The binder covers a surface of strands, loops and a helix on an HTH LytTR-type domain-containing protein from Lactococcus, where aromatic side chains lie among polar and charged ones. All structures and binding effects described here come from computation, not measurement.

Target sequence: MKLKKQIDPNIEEAEIVIVARRQEEFSAIVKEYHLEDLSSIDNEKLYLATNKGFEIVNIREILYLKSEKNYLDFHMTDGVIRVRSPLYFYEKKLALNFIKISRNTLVNFEQIRRLETDFVYGVLLYLGNEKLPVSRKYLANINKKLEEGAKK

Starting binder, a 69-residue minibinder: HLALSPSERIVEKLLDLLENRSDELSLETISMIASQAMGIAARLPDPEKRRRYVERVPRRYREILEANQ

Folding the sequences together gives this model.
Amino acid sequence: MKLKKQIDPNIEEAEIVIVARRQEEFSAIVKEYHLEDLSSIDNEKLYLATNKGFEIVNIREILYLKSEKNYLDFHMTDGVIRVRSPLYFYEKKLALNFIKISRNTLVNFEQIRRLETDFVYGVLLYLGNEKLPVSRKYLANINKKLEEGAKK
Amino acid sequence: HLALSPSERIVEKLLDLLENRSDELSLETISMIASQAMGIAARLPDPEKRRRYVERVPRRYREILEANQ
Repeated sequence: MKLKKQIDPNIEEAEIVIVARRQEEFSAIVKEYHLEDLSSIDNEKLYLATNKGFEIVNIREILYLKSEKNYLDFHMTDGVIRVRSPLYFYEKKLALNFIKISRNTLVNFEQIRRLETDFVYGVLLYLGNEKLPVSRKYLANINKKLEEGAKK
Repeated sequence: HLALSPSERIVEKLLDLLENRSDELSLETISMIASQAMGIAARLPDPEKRRRYVERVPRRYREILEANQ
């Protein structure tokens, strides 16, 4: 890993620039050097237009999204925020840290406390106080994400 | 010549939809446009432009909600 020095008296605040070949390399550097508070992922916010106005949410505090018809529920650690939106809109916005586990559910990979495999029930993900089944068509998404985060 | 950055052009187009075409749009589409505009506006590098757009987007969205009551 290389370090570059640049002094610019015109900047308003100091910057950390991470140039990485792959996303998993970027995330590993953020974790190793405890830069989570400075990371765009850790500090990134969504501005959700609800039927009562805007709500501001930290992406890292989202457990999962679940859609029903024209509504999309953001399951947070402290409640649920409902917007009128299709799931696909947020699939694109959240693609770096969220995985699709069924037609209607998108899960924050960093919020999974436990993954349980059972040849009778398949894969169960534990988030907050809930457990969510992974649909068979979407099992590959779990495996892909595990390979991206795992050693080797 | 007043030059807009790519992000500013997108925010201005999204605001134009909200301000001038909201009666042609579903509440679902309005919600998606407003959320996207706010997200882009909040990340503008120029603090003065960021402040103006971050104030303007929620104000227009609330006006649309009130008009649909």

The binder's second helix lies across target Tyr47, Ala49, Phe54, Arg84, Pro86 and Phe89, and its third meets the target stretch from Ala49 to Phe54. Each design is made from, and compared with, the best so far, called the reference.

## Design 1

Predicted binding verdict, Glu28Met/Ala34Thr/Ser35Asn in the binder: much worsened. In the reference, these second-helix residues all engage the target: Glu28 rests on its Arg84 and Pro86, Ala34 meets its Phe54, and Ser35 hydrogen-bonds to its backbone at Tyr47 and Ala49. The variant cannot be placed reliably, perhaps because larger side chains at 34 and 35 crowd a close fit. The reference stays.

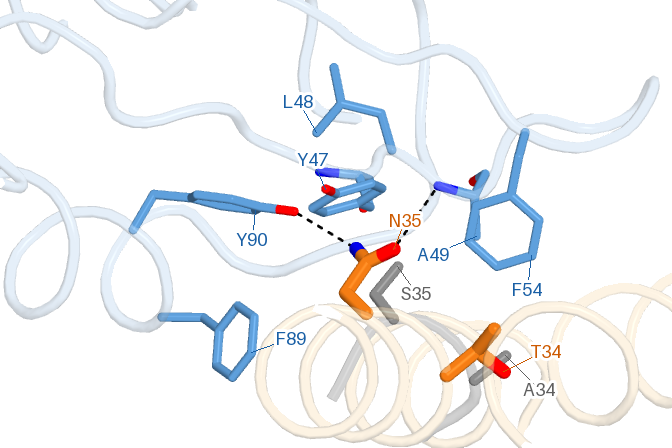
Ser35Asn and Ala34Thr, with old side chains gray and new ones orange, near target Tyr47, Ala49 and Phe54 in blue. In every panel, a dashed line is a polar contact in that particular model; only those that persist from model to model count as bonds in the text.

## Design 2

When Ile10Ala is applied, contact with the target is expected to persist about unchanged. Neither side chain at this first-helix position touches the target consistently. Binder Ser35 loses its hydrogen bond to target Ala49 at no apparent cost. The substitution is not kept.

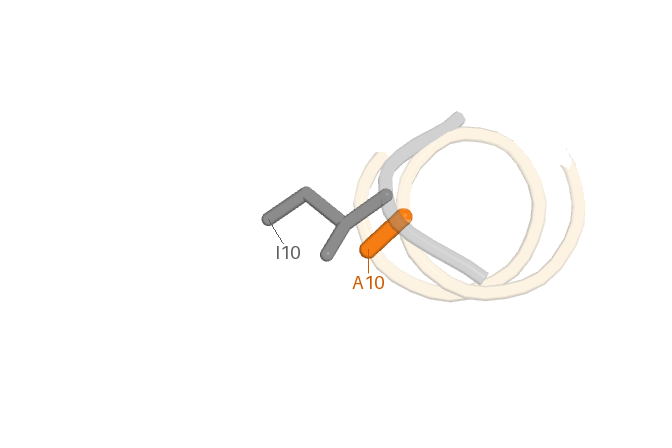
Ile10Ala, with no target residue near enough to draw.

## Design 3

For the Glu28Lys/Ser31Lys/Leu65His variant, the predicted affinity declines sharply. Binder Ser31 normally hydrogen-bonds to the backbone of target Ala49, and binder Leu65 leans on target Asn51. No trustworthy complex emerges, and the variant is dropped. Lysines near target Arg84 may be repelled, but their effect is not isolated.

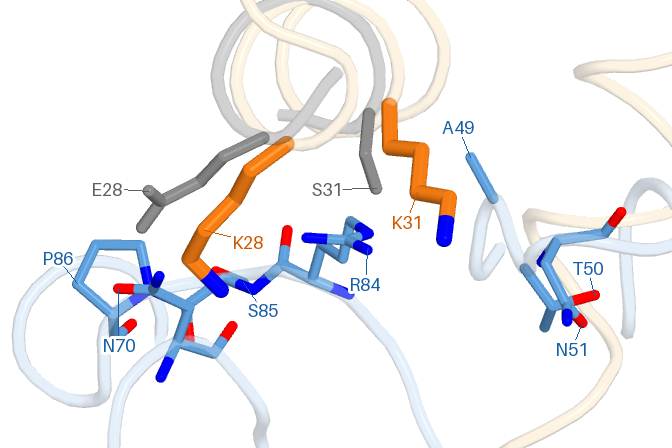
Glu28Lys and Ser31Lys, overlaid on the reference pose near target Ala49, Arg84 and Pro86.

## Design 4

Computed binding verdict, Leu65Ile in the binder: much worsened. This lone third-helix substitution beside target Asn51 leaves the binding mode uncertain. Isoleucine is similarly hydrophobic but branches closer to the backbone, which may disturb the packing or the helix. Leucine stays.

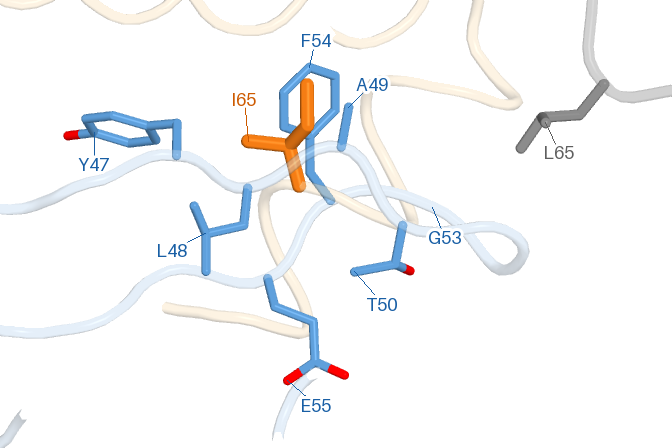
Leu65Ile, overlaid on the reference pose with target Thr50, Gly53 and Phe54.

## Design 5

When Met32Phe/Met38Trp/Gly39Leu is applied, modelled contact with the target weakens greatly. In the reference, Met32 lies against target Pro86 and Phe89, Met38 covers target Tyr47 and Phe54, and Gly39 grazes that tyrosine. All three replacements add bulk to the second helix, possibly more than fits. The variant finds no dependable position and is discarded.

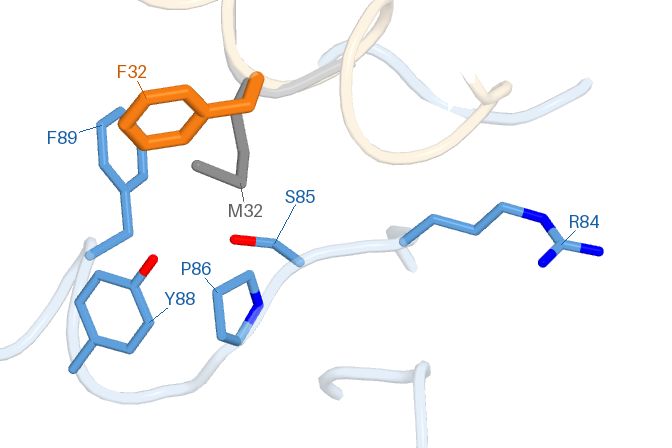
Met32Phe, overlaid on the reference pose near target Pro86, Tyr88 and Phe89.

## Design 6

For the Glu28Thr/Arg52Tyr variant, the predicted affinity improves. The shorter, neutral Thr28 keeps the contact with target Arg84 and gives up target Pro86. Binder position 52, in the third helix, has no lasting target contact before or after. The contacts do not explain the gain, and both substitutions enter the new reference.

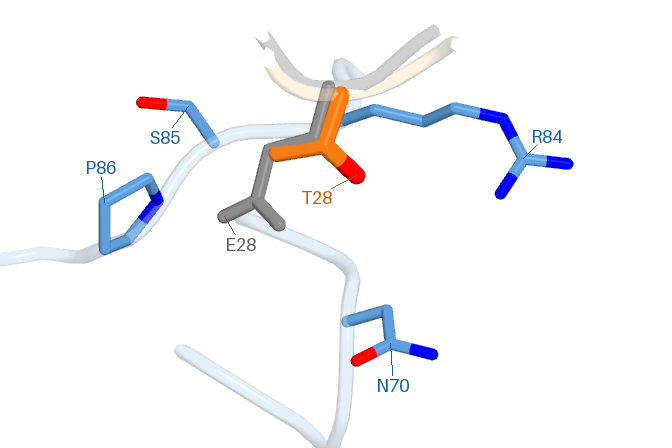
Glu28Thr beside target Asn70, Arg84 and Pro86.

## Design 7

Predicted binding verdict, Leu27Val/Met32Arg/Ala42Ser in the binder: much worsened. Along the second helix, the substitutions shorten the side chain on target Arg84, put a charge where methionine meets target Pro86 and Phe89, and add a hydroxyl by target Tyr47. Lost nonpolar packing is plausible, though there is no reliable complex to check. The reference stands.

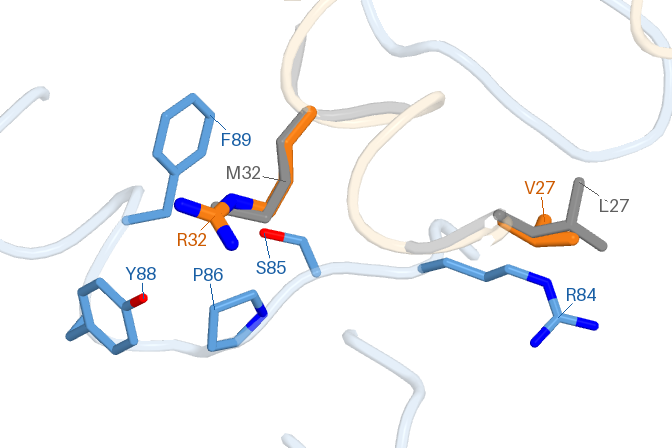
Met32Arg and Leu27Val, overlaid on the reference pose near target Arg84, Pro86 and Phe89.

## Design 8

When Ser35Lys/Pro58Gly is applied, contact with the target is expected to weaken severely. In the reference, Ser35 hydrogen-bonds to the backbone of target Tyr47, and third-helix Pro58 sits against target Phe54. Lysine may be too long, and glycine may loosen the helix. The variant's placement is unresolved, and neither substitution is kept.

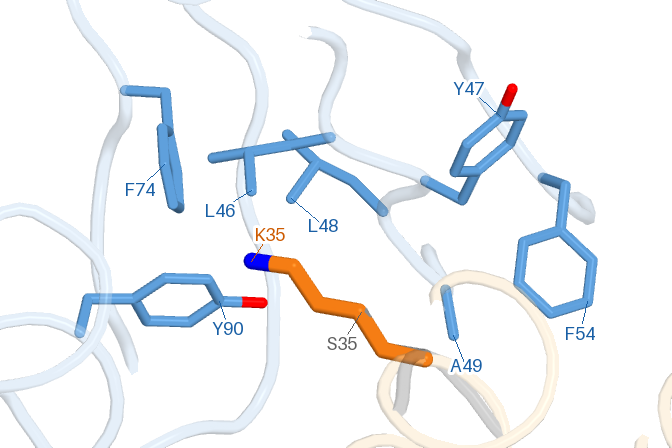
Ser35Lys, overlaid on the reference pose among target Tyr47, Ala49, Phe54 and Tyr90.

## Design 9

For the Thr28Tyr/Met32Val/Tyr61Ser variant, the computed affinity declines steeply. Binder Tyr61 normally hydrogen-bonds to the backbone of target Ala49 and Thr50 while nestling against them and target Gly53 and Phe54. Serine probably cannot reach as far, although the changes facing target Arg84, Pro86 and Phe89 may also matter. No clear binding mode results, and the reference stays.

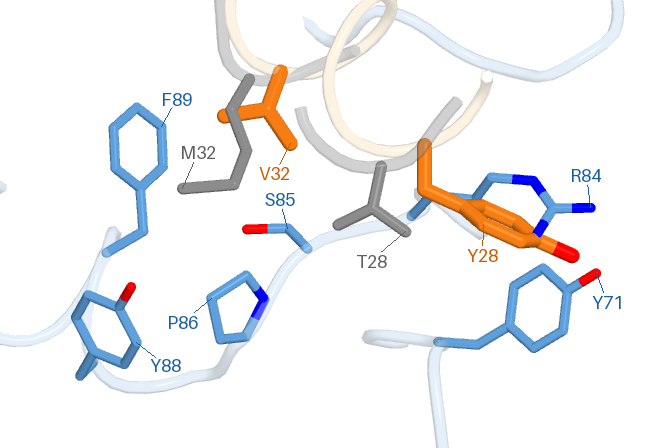
Met32Val and Thr28Tyr, overlaid on the reference pose near target Arg84, Pro86 and Phe89.

## Design 10

Modelled binding verdict, Ala42Val/Leu44Tyr/Arg50Val in the binder: worsened. Val42 meets target Tyr47 as alanine does, while loop position 44 and third-helix position 50 remain without consistent target contacts. Binder Arg43 even gains a salt bridge to target Glu44, so the contacts leave the decline unexplained. The variant is dropped.

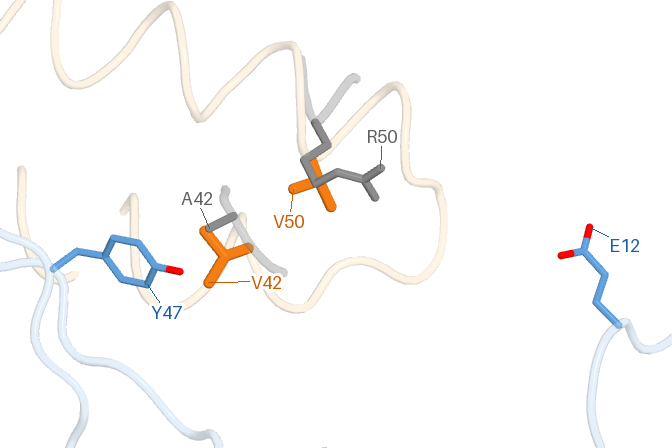
Ala42Val and Arg50Val with target Glu12 and Tyr47.

## Design 11

When Gln36Glu is applied, contact with the target is predicted to strengthen. The second-helix glutamine only brushes target Phe89 and Lys93. Glutamate, similar in size but negatively charged, forms a salt bridge with that lysine, the likely source of the gain. This becomes the reference.

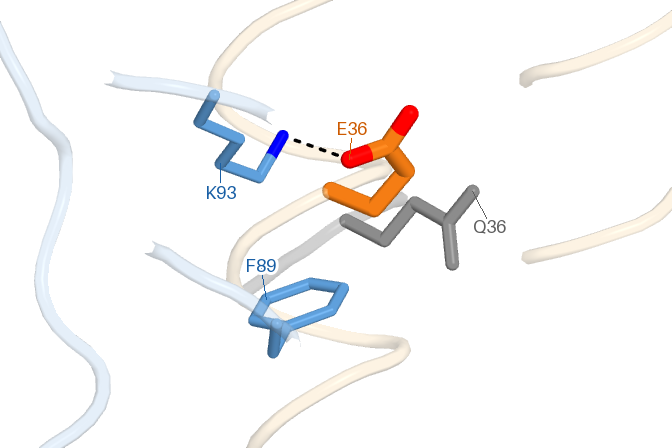
Gln36Glu beside target Phe89 and Lys93.

## Design 12

For the Ser7Leu/Ile10Ala/Leu14Arg variant, the predicted affinity improves. These first-helix positions now join the interface: Leu7 rests on target Glu13, Ala10 touches target Glu12, and Arg14 forms a salt bridge with that same Glu12. Binder Arg43 trades a backbone hydrogen bond at target Lys45 for a salt bridge to target Glu13, while binder Glu36 leaves target Lys93 for Phe89. Engaging the acidic loop plausibly helps, though no single substitution can be credited. All three carry forward.

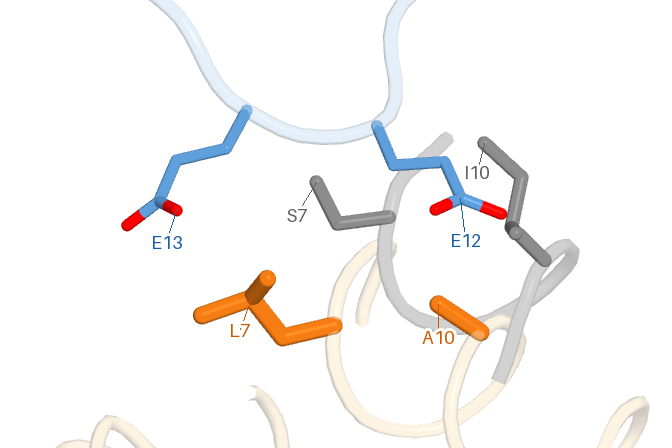
Ser7Leu and Ile10Ala beside target Glu12 and Glu13.

## Design 13

Computed binding verdict, Arg14Lys/Thr28Tyr in the binder: much worsened. Lys14 keeps the positive charge but loses the salt bridge to target Glu12, which also parts from binder Ala10. Tyr28 spreads over target Asn70, Arg84, Ser85 and Pro86, and the backbone of target Ala49 loses its hydrogen bond with binder Tyr61 while gaining one with binder Ser35. The added packing apparently cannot offset the losses, and the reference stands.

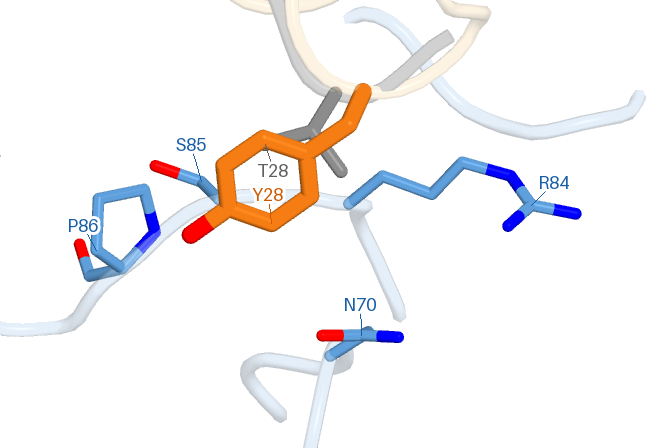
Thr28Tyr beside target Asn70, Arg84, Ser85 and Pro86.

## Design 14

When Arg43Met is applied, contact with the target is expected to weaken. Neutral methionine cannot keep the salt bridge to target Glu13, and binder Leu7, Ala10 and Arg14 also lose their hold on the acidic loop. This suggests that the second-helix arginine helps position the loop against the first helix. It is retained.

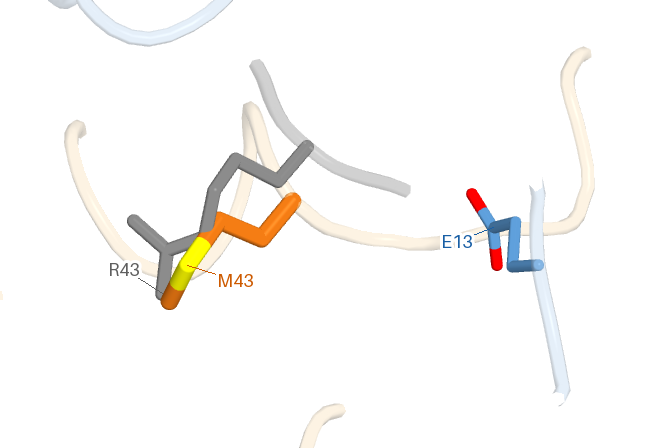
Arg43Met beside target Glu13.

## Design 15

For the Met32Phe/Ser35Asn/Leu65Met variant, the modelled affinity declines sharply. The replaced residues contact target Pro86 and Phe89, the target backbone at Tyr47, and target Asn51, respectively. A rigid ring at 32 or a larger side chain at 35 may fit poorly, but without a credible complex the cause remains open. Nothing carries forward.

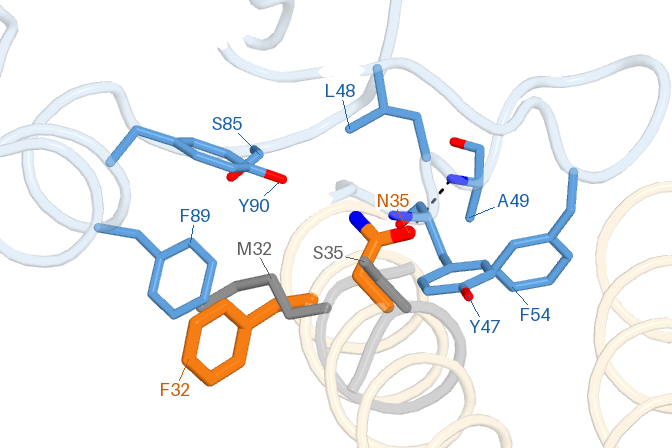
Ser35Asn and Met32Phe with target Tyr47, Ala49, Phe54 and Phe89.

## Design 16

Predicted binding verdict, Ser31Phe/Tyr61Asp in the binder: much worsened. In the reference, Ser31 hydrogen-bonds to the target backbone at Ala49 and Arg84, and Tyr61 does so at Ala49 and Thr50. Removing both hydroxyls, along with the ring against target Phe54, may be why the variant has no well-defined placement. It is discarded.

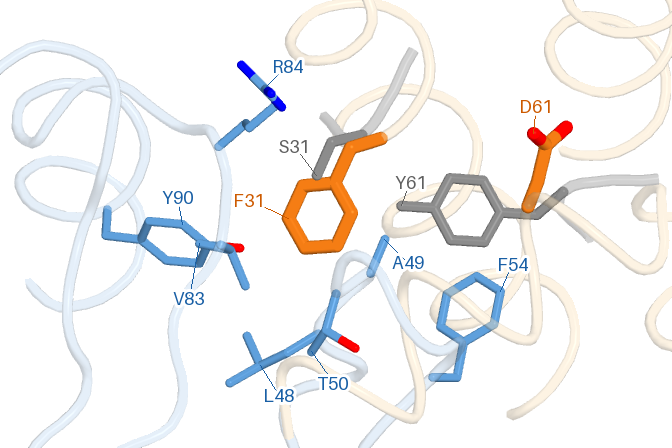
Tyr61Asp and Ser31Phe, overlaid on the reference pose near target Ala49, Thr50, Phe54 and Arg84.

## Design 17

When Ser35Ala/Glu36Asp/Pro58Thr is applied, contact with the target is predicted to strengthen. Ala35 gives up serine's hydrogen bond and sits lightly among target Tyr47, Ala49, Phe54, Phe89 and Tyr90, surroundings that may suit a methyl group. Asp36 keeps target Phe89 and restores the salt bridge to target Lys93, while Thr58 only skims target Phe54. Binder Met32 and Leu65 gain target Tyr88 and Lys52, respectively, and binder Thr28 leaves target Arg84. The three effects cannot be separated, and all three substitutions are kept.

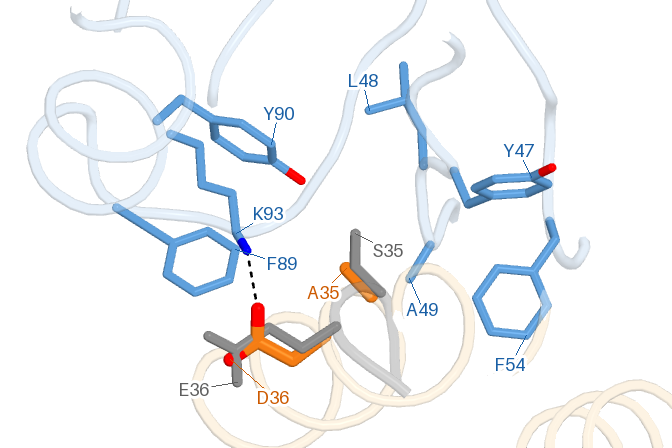
Ser35Ala and Glu36Asp with target Tyr47, Phe54, Phe89, Tyr90 and Lys93.

## The resulting binder

Design 17 is the best overall, with a confidently modelled interface and far better predicted binding than the start. It carries Ser7Leu/Ile10Ala/Leu14Arg/Glu28Thr/Ser35Ala/Gln36Asp/Arg52Tyr/Pro58Thr.

Final sequence: HLALSPLERAVEKRLDLLENRSDELSLTTISMIAADAMGIAARLPDPEKRRYYVERVTRRYREILEANQ

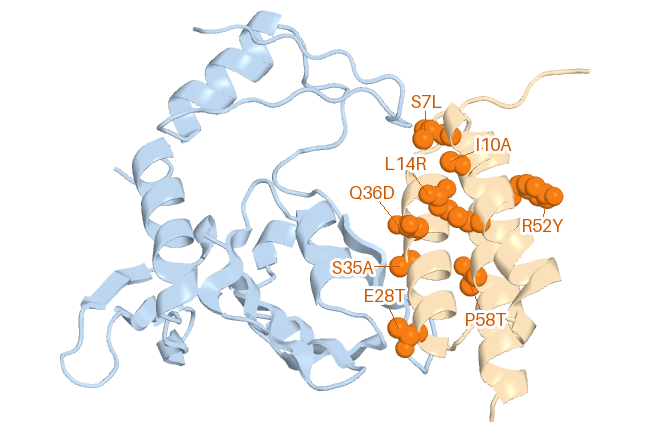
The final complex, with the target pale blue, the binder pale orange and side chains that differ from the start as orange spheres.

## What this target wants

The predictions favor a close-fitting second helix: small residues at binder positions 34, 35 and 42, flexible methionines at 32 and 38 against the target's aromatic rings, and Leu27 against target Arg84. They also favor keeping binder Ser31 and Tyr61 for hydrogen bonds to the target backbone, and binder Leu65 on the target's Asn51 loop. Around this core they reward complementary charge, with an acidic residue at binder position 36 facing target Lys93, and arginines at 14 and 43 facing target Glu12 and Glu13.

Single substitutions argue against isoleucine at binder position 65 and methionine at 43. Designs that put bulky or positive side chains at 31 or 35, or replace Met32 or Tyr61, are also strongly disfavored, although those changes always appear in combination with others.